Edits to a nanobody directed at a PIN domain-containing protein

Target, a PIN domain-containing protein from the DPANN group: MTSYYVDTCIYLNLWKKEVDESGNKLWESAKNFFEKAENEEAIIYYSGFLLKELIFLLTTEEYLQKKELFDSSLNFKKTILSKEEYELAKSISKANKQLSFYDVIHILLAKKTNSILVTRDRILIQLSKDYSVEARKPEDL

Starting nanobody (VHH): QVQLQESGGGLVQAGGSLRLSCAASGNTSSINQLGWYRQAPGKEREFVAAINKSGTTKYADSVKGRFTISRDNAKNTVYLQMNSLKPEDTAVYYCASSIFGYWGQGTQVTVSS

Predicted starting complex, target first:
């Protein structure tokens, strides 16, 4: 049974109808991934830290509308970072300047839930391997 | 693209029952989860119930024990059986797949005291 932990940028790809500088429709790749995950009845984990990122990136009205998605869906399940995992994330982000604190949290939560981390950040994909976390772009799934 | 069409709304006395239907058409293979939402005048739209193709369900606390969601996969149709209706259940009821933005036009349910 496959489960995913989806990075904030992938939600924005879908909701903001994003297209990259080469003309690739990132929103379409995200849509296809979410359709596939729903059809597989796969679990998509999210966290309070992902919600915090969304609060900063969306208007209040947008956030409340999209938060209902997490609350009403059968596929989304909340995962919680323990105090010990929080301190570990702080330690890792201090030691590795290529990863932000939130990136490390996403890696640790994907590991905790045995999930594929879904992101398009190449450095996050590469460095996730150091923590035994498989990370992939939506279009590669 | 998917079209959702609700039916079965109407006027009913408190304590009565109604059964809503939502027929899905178009590219329905991309839709696994369908749900019911409602919006009363002057209030925010709220979740009522959801069901997926395997039959897993979820209900809002306000309707548990009174409403039952079901589906007929062969007909691509989802049903909401509403029993023990109360005036506060008065709303427009929408069928939706909210992650993909597919919504029906809504059907009015009015519960008189």
């Amino acid at each position: 049974m496959t489960s995913y932990y989806v990075d904030t940028c992938i939600y924005l790809n879908l909701w903001k109808k994003e297209v990259d500088e080469s003309g690739n429709k990132l929103w379409e790749s995200a849509k296809n991934f979410f359709e596939k995950a729903e059809n597989e009845e796969a679990i998509i984990y999210y966290s309070g830290f992902l919600l915090k990122e969304l609060i900063f990136l969306l208007t209040t009205e947008e956030y409340l509308q999209k938060k209902e998605l997490f609350d009403s869906s059968l596929n989304f399940k909340k995962t919680i970072l323990s105090k010990e995992e929080y301190e570990l994330a702080k330690s890792i982000s201090k030691a590795n300047k290529q990863l932000s604190f939130y990136d490390v949290i996403h890696i640790l939560l994907a590991k905790k839930t045995n999930s594929i981390l879904v992101t398009r950040d190449r450095i996050l994909i590469q460095l996730s391997k150091d923590y035994s976390v498989e990370a992939r772009k939506p279009e590669d799934l | 693209q998917v079209q959702l069409q609700e039916s079965g709304g109407g006027l009913v006395q408190a304590g009565g029952s109604l059964r809503l239907s939502c027929a899905a058409s178009g590219n329905t293979s991309s839709i696994n989860q369908l749900g019911w939402y409602r919006q009363a005048p002057g209030k925010e739209r709220e979740f009522v119930a959801a069901i997926n193709k395997s039959g897993t369900t979820k209900y809002a606390d306000s309707v548990k024990g009174r409403f039952t969601i079901s589906r007929d996969n062969a007909k691509n149709t989802v049903y909401l059986q509403m029993n023990s209706l109360k005036p506060e259940d008065t709303a427009v009821y929408y069928c939706a797949s909210s992650i993909f933005g597919y919504w029906g036009q809504g059907t009015q349910v009015t519960v008189s005291s």

The site comprised a helical surface of the target bearing F34, E35 and E38, the loop residue E41, and a stretch from E68 to F76 that included the exposed L74. All three CDRs and part of the nanobody framework lay against it. Residues are numbered sequentially along each chain, without an antibody scheme. All structures were modeled, and every binding effect is a prediction drawn from them. Each candidate was built from, and compared with, the working design, meaning the best so far.

Predicted affinity following Q33->Y + T56->F turned out far lower. In CDR1, Q33 had hydrogen-bonded to the backbone of target L74, which T56 in CDR2 only grazed. The candidate could not be placed reliably. Two aromatic rings may have crowded this spot, but their effects were not separated.

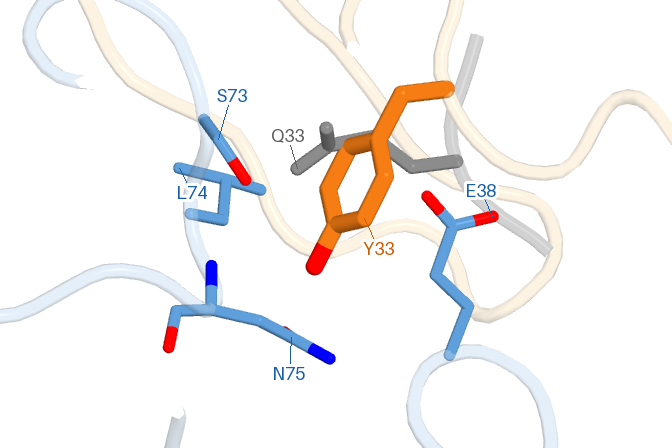
Q33->Y near target E38, S73, L74 and N75, with the old side chain gray, the new one orange and target residues blue, as in all close-ups. These views use one predicted model apiece and draw its polar contacts as dashes; a bond that most other predictions lack is treated as absent in the text.

The CDR2 edit S54->K left predicted affinity about unchanged. Serine's hydrogen bonds to target E41 gave way to a salt bridge, apparently an even trade of one polar interaction for another. The starting sequence remained the working design.

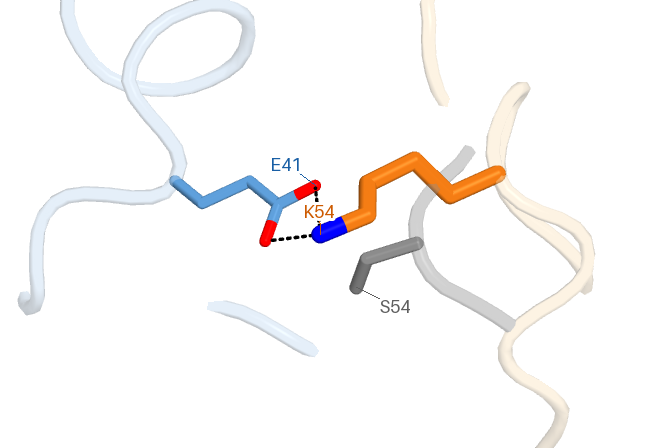
S54->K beside target E41.

With S54->R + I99->A in place, the target was predicted to be engaged less well than by the working design. R54 formed a salt bridge with target E41, while A99 in CDR3 reached target L69 but lost isoleucine's contacts with F34 and F76. Since lysine had been tolerated at 54, the lost hydrophobic bulk was the likelier cause, though neither edit was tested alone.

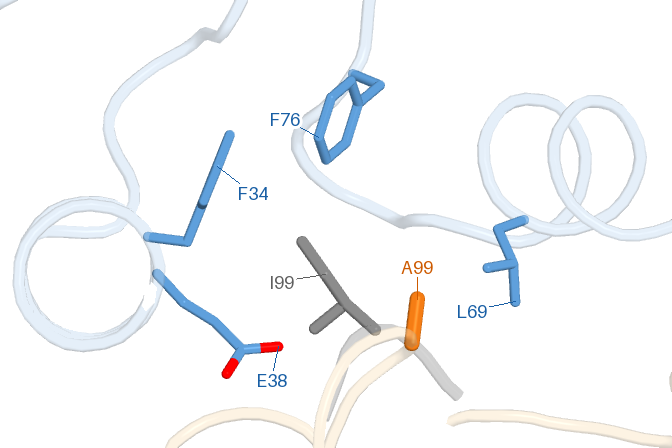
I99->A among target F34, E38, L69 and F76.

For S54->E, the model expected binding to fall sharply. No dependable binding arrangement emerged. A carboxylate in place of the serine that bonded to target E41 would plausibly repel that glutamate.

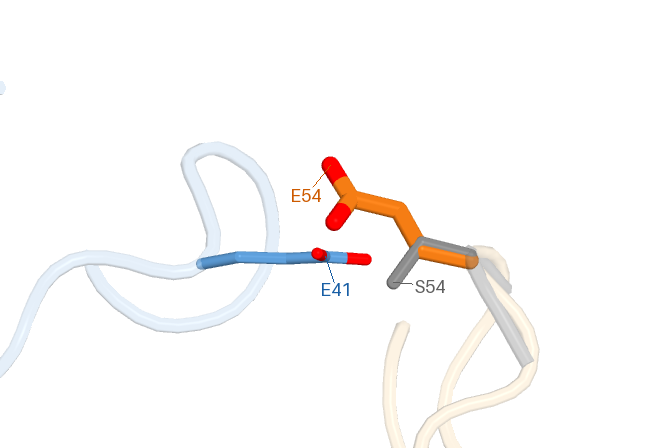
S54->E beside target E41, with the variant laid onto the earlier design's pose.

The S97->T form of the binder was predicted to grip the target about as tightly. This CDR3 position was peripheral, brushing target E38 as serine and L69 as threonine, so the added methyl group seemed to matter little. The edit was not kept.

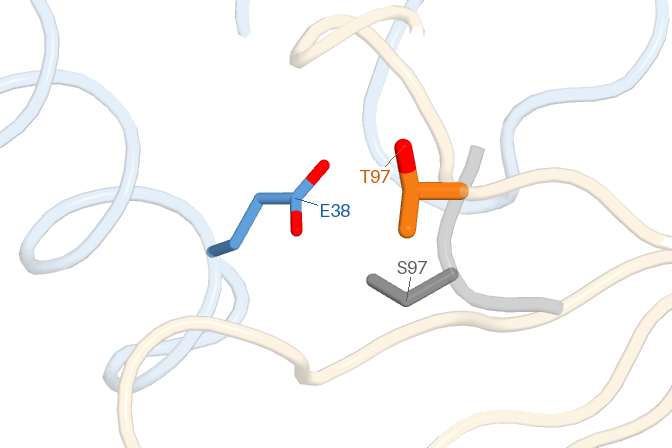
S97->T near target E38.

The result for I99->L was an improvement in predicted binding. Leucine retained the contacts with target F34 and F76 and added L14 and L69. It has the same size as isoleucine but branches farther from the backbone, which probably suited the shape of this hydrophobic patch. This candidate became the working design.

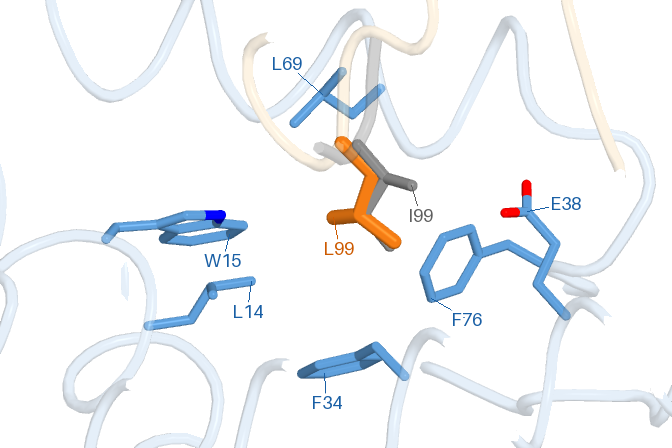
I99->L among target L14, W15, F34, E38, L69 and F76.

Computed affinity following I31->L in CDR1 came out higher. Isoleucine had only skimmed target N39, and leucine made no lasting target contact. Its neighbors S29 and S30, however, gained hydrogen bonds to target E35, suggesting an indirect benefit through the conformation of the loop. The edit was carried forward.

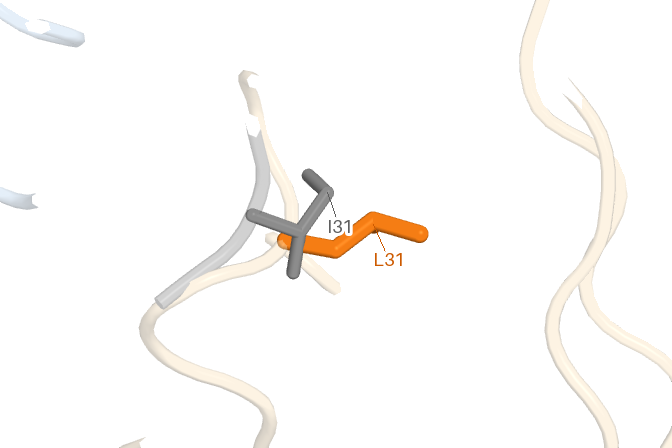
I31->L, with no target residue close enough to be drawn.

S30->A lowered the binder's predicted affinity. Alanine still rested against target E35 but had no hydroxyl to bond with it, and the bond from binder S29 to E35 disappeared too. The two serines appeared to hold this glutamate together.

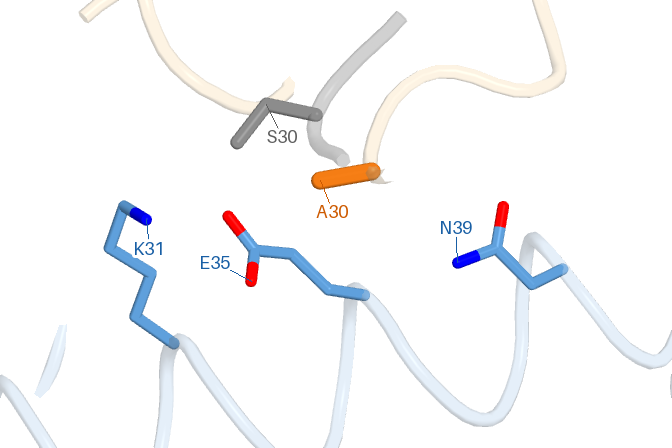
S30->A near target K31, E35 and N39.

Carrying Q33->I, the binder engaged the target about as well as the working design did in the model. Isoleucine lost glutamine's hydrogen bonds to target E38, L74 and N75 but still lay against E38 and L74. New bonds from binder N32 to target N39 and from the L99 backbone to target W15 may have compensated. Q33 was retained.

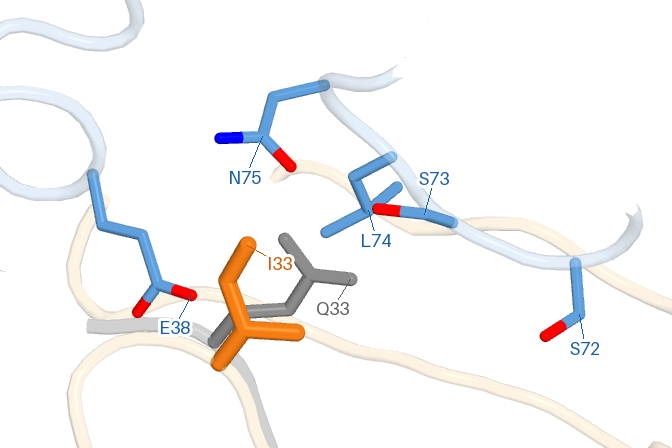
Q33->I near target E38, S72, S73, L74 and N75.

For A50->V + N52->R, both in CDR2, binding was expected to rise. Valine made firm contact with target L74, which alanine had scarcely reached. Arginine kept asparagine's contact with L74, added a hydrogen bond to its backbone and formed a salt bridge with target E41. Binder T56 also settled against L74, and Q33 gained a bond to target S73. Either edit could have contributed, and both entered the working design.

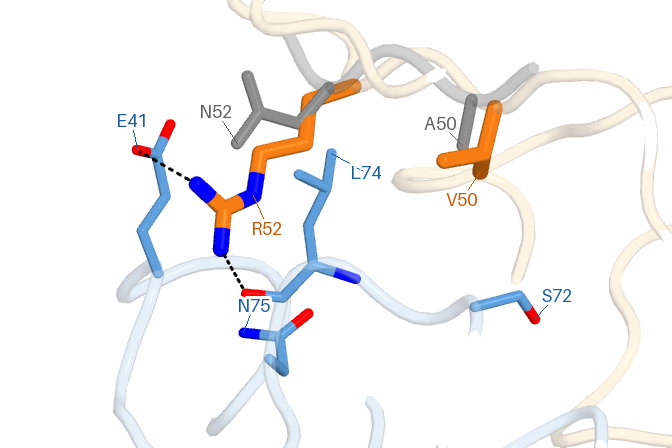
A50->V + N52->R near target E41, S72, L74 and N75.

The K58->W form was predicted to hold the target far less tightly. This CDR2 lysine had donated a hydrogen bond to the backbone of target D71 and lain along S72 and L74. Tryptophan kept only the L74 contact, and binder Q33 lost its bond to target S73. A rigid ring was apparently a poor substitute for a flexible chain with a charged tip.

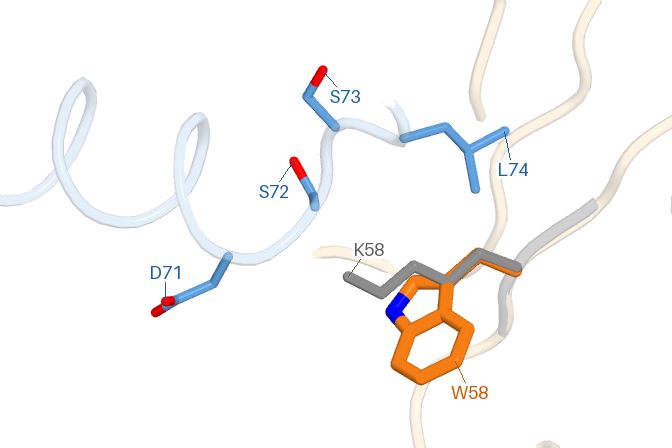
K58->W near target D71, S72, S73 and L74.

When Q33->I was made in the newer working design, predicted binding deteriorated. Glutamine now hydrogen-bonded to target S73, N75 and the L74 backbone, whereas isoleucine offered only nonpolar contact with E38 and L74. The compensating bonds seen earlier were not gained this time, which may explain why a once-neutral edit had become costly.

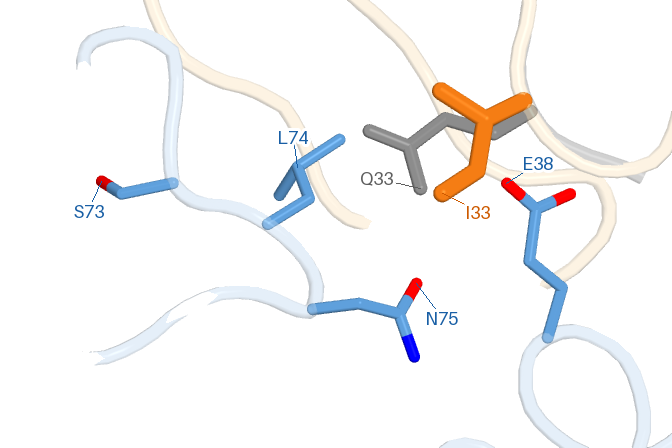
Q33->I near target E38, S73, L74 and N75.

Modeled affinity following K53->R was essentially unchanged. This CDR2 lysine had no persistent target contact, and arginine only grazed target N39. The exchange preserved the charge at the margin of the interface and was not adopted.

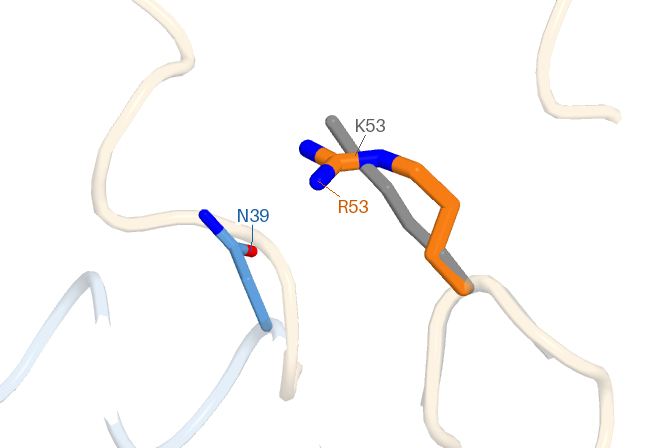
K53->R near target N39.

R52->L + F100->W greatly reduced predicted affinity. The model found no trustworthy placement for this candidate. Leucine could not supply arginine's bonds to target E41 and the L74 backbone, and tryptophan may have been too large for the CDR3 phenylalanine's seat among target L14, K31, F34, E35 and E38. The loss could not be assigned to either edit.

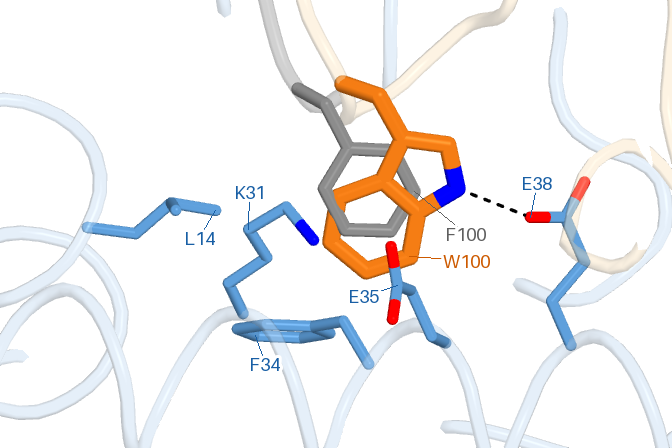
F100->W among target L14, K31, F34, E35 and E38.

With S54->Y in place, predicted engagement was poorer than that of the working design. Tyrosine lost serine's hydrogen bond to target E41 and hardly met that residue. Together with the lysine result, this suggested that length was tolerable here provided a favorable polar interaction with E41 survived.

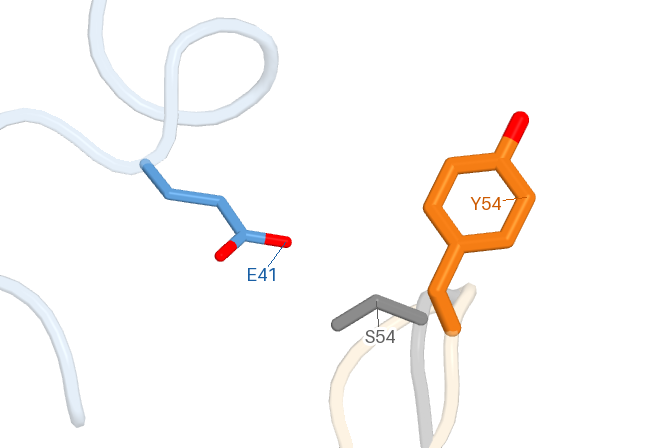
S54->Y beside target E41.

For S30->R, the model anticipated a steep fall in binding. Arginine formed a salt bridge with target E35, but it also brought a positive charge close to target K31, and binder S29 lost its bond to E35. Repulsion and disruption of the serine pair probably outweighed the new bridge.

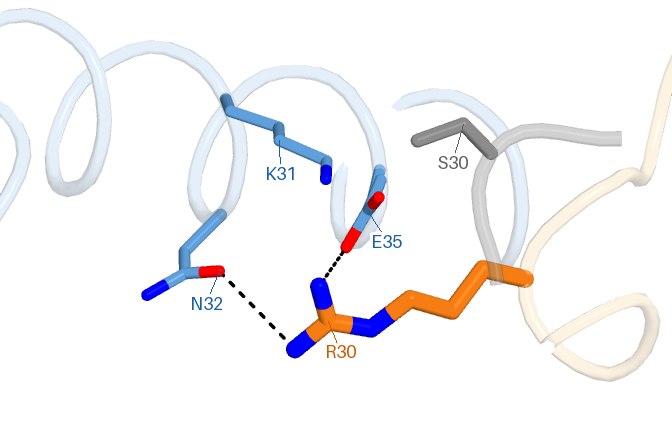
S30->R near target K31, N32 and E35.

The S30->G + Y102->I form had a weaker predicted grip. Glycine could not reproduce serine's bond to target E35, and the bonds from binder S29 to E35 and binder N32 to target N39 were also lost. In CDR3, Y102 had only brushed target K31, and isoleucine made no consistent contact. The pattern resembled S30->A, although a contribution from position 102 could not be excluded.

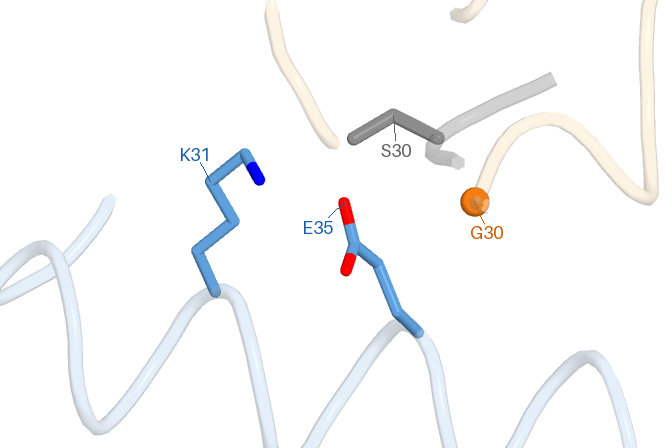
S30->G near target K31 and E35.

The outcome for N32->F + Q33->M was a large deterioration in predicted binding. Phenylalanine spread over target E35, E38 and N39 but gave up asparagine's hydrogen bond to N39. Methionine still touched target L74 without any of glutamine's hydrogen bonds, and binder S29 lost its bond to target E35. Taken together, the nonpolar replacements seemed ill suited to this polar surface.

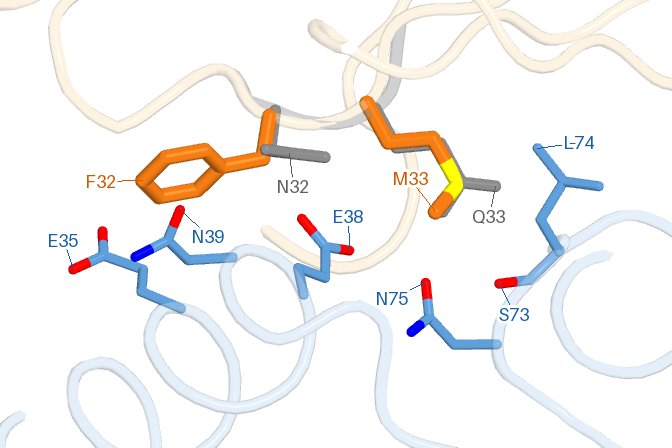
N32->F + Q33->M near target E35, E38, N39, S73, L74 and N75.

The best design overall carried I31->L + A50->V + N52->R + I99->L. It was predicted to bind far better than the starting nanobody, and its interface was modeled with confidence.

Final sequence: QVQLQESGGGLVQAGGSLRLSCAASGNTSSLNQLGWYRQAPGKEREFVAVIRKSGTTKYADSVKGRFTISRDNAKNTVYLQMNSLKPEDTAVYYCASSLFGYWGQGTQVTVSS

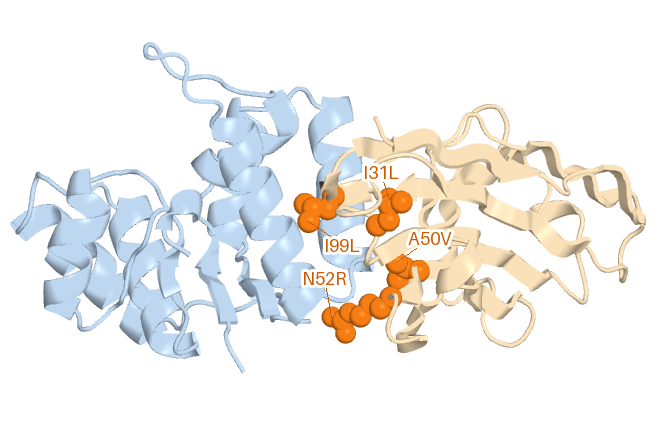
The whole final complex, with the target pale blue, the binder pale orange and side chains that differ from the start as orange spheres.

For this target, the predictions favored hydrophobic contact in two places, bordered by specific polar bonds. In CDR3, L99 fitted the patch formed by target L14, F34, L69 and F76, with F100 alongside. Around target L74, the favored binder residues were V50 and R52, introduced together, with T56 and framework F47 covering L74 and nearby S72, respectively. The polar border called for serines at binder 29 and 30 facing target E35, apparently helped by L31, and for N32 facing target N39. It also used Q33 at target S73 to N75, R52 and a donor such as S54 at target E41, and K58 at the target D71 backbone.

The predictions disfavored negative charge near target E41, arginine at binder 30 beside target K31, and loss of the S30 hydroxyl. Every candidate that introduced an aromatic ring or enlarged one also fared worse, though several carried a second edit. Conservative changes at binder 53 and 97 made little difference, and a new salt bridge did not by itself ensure better predicted binding.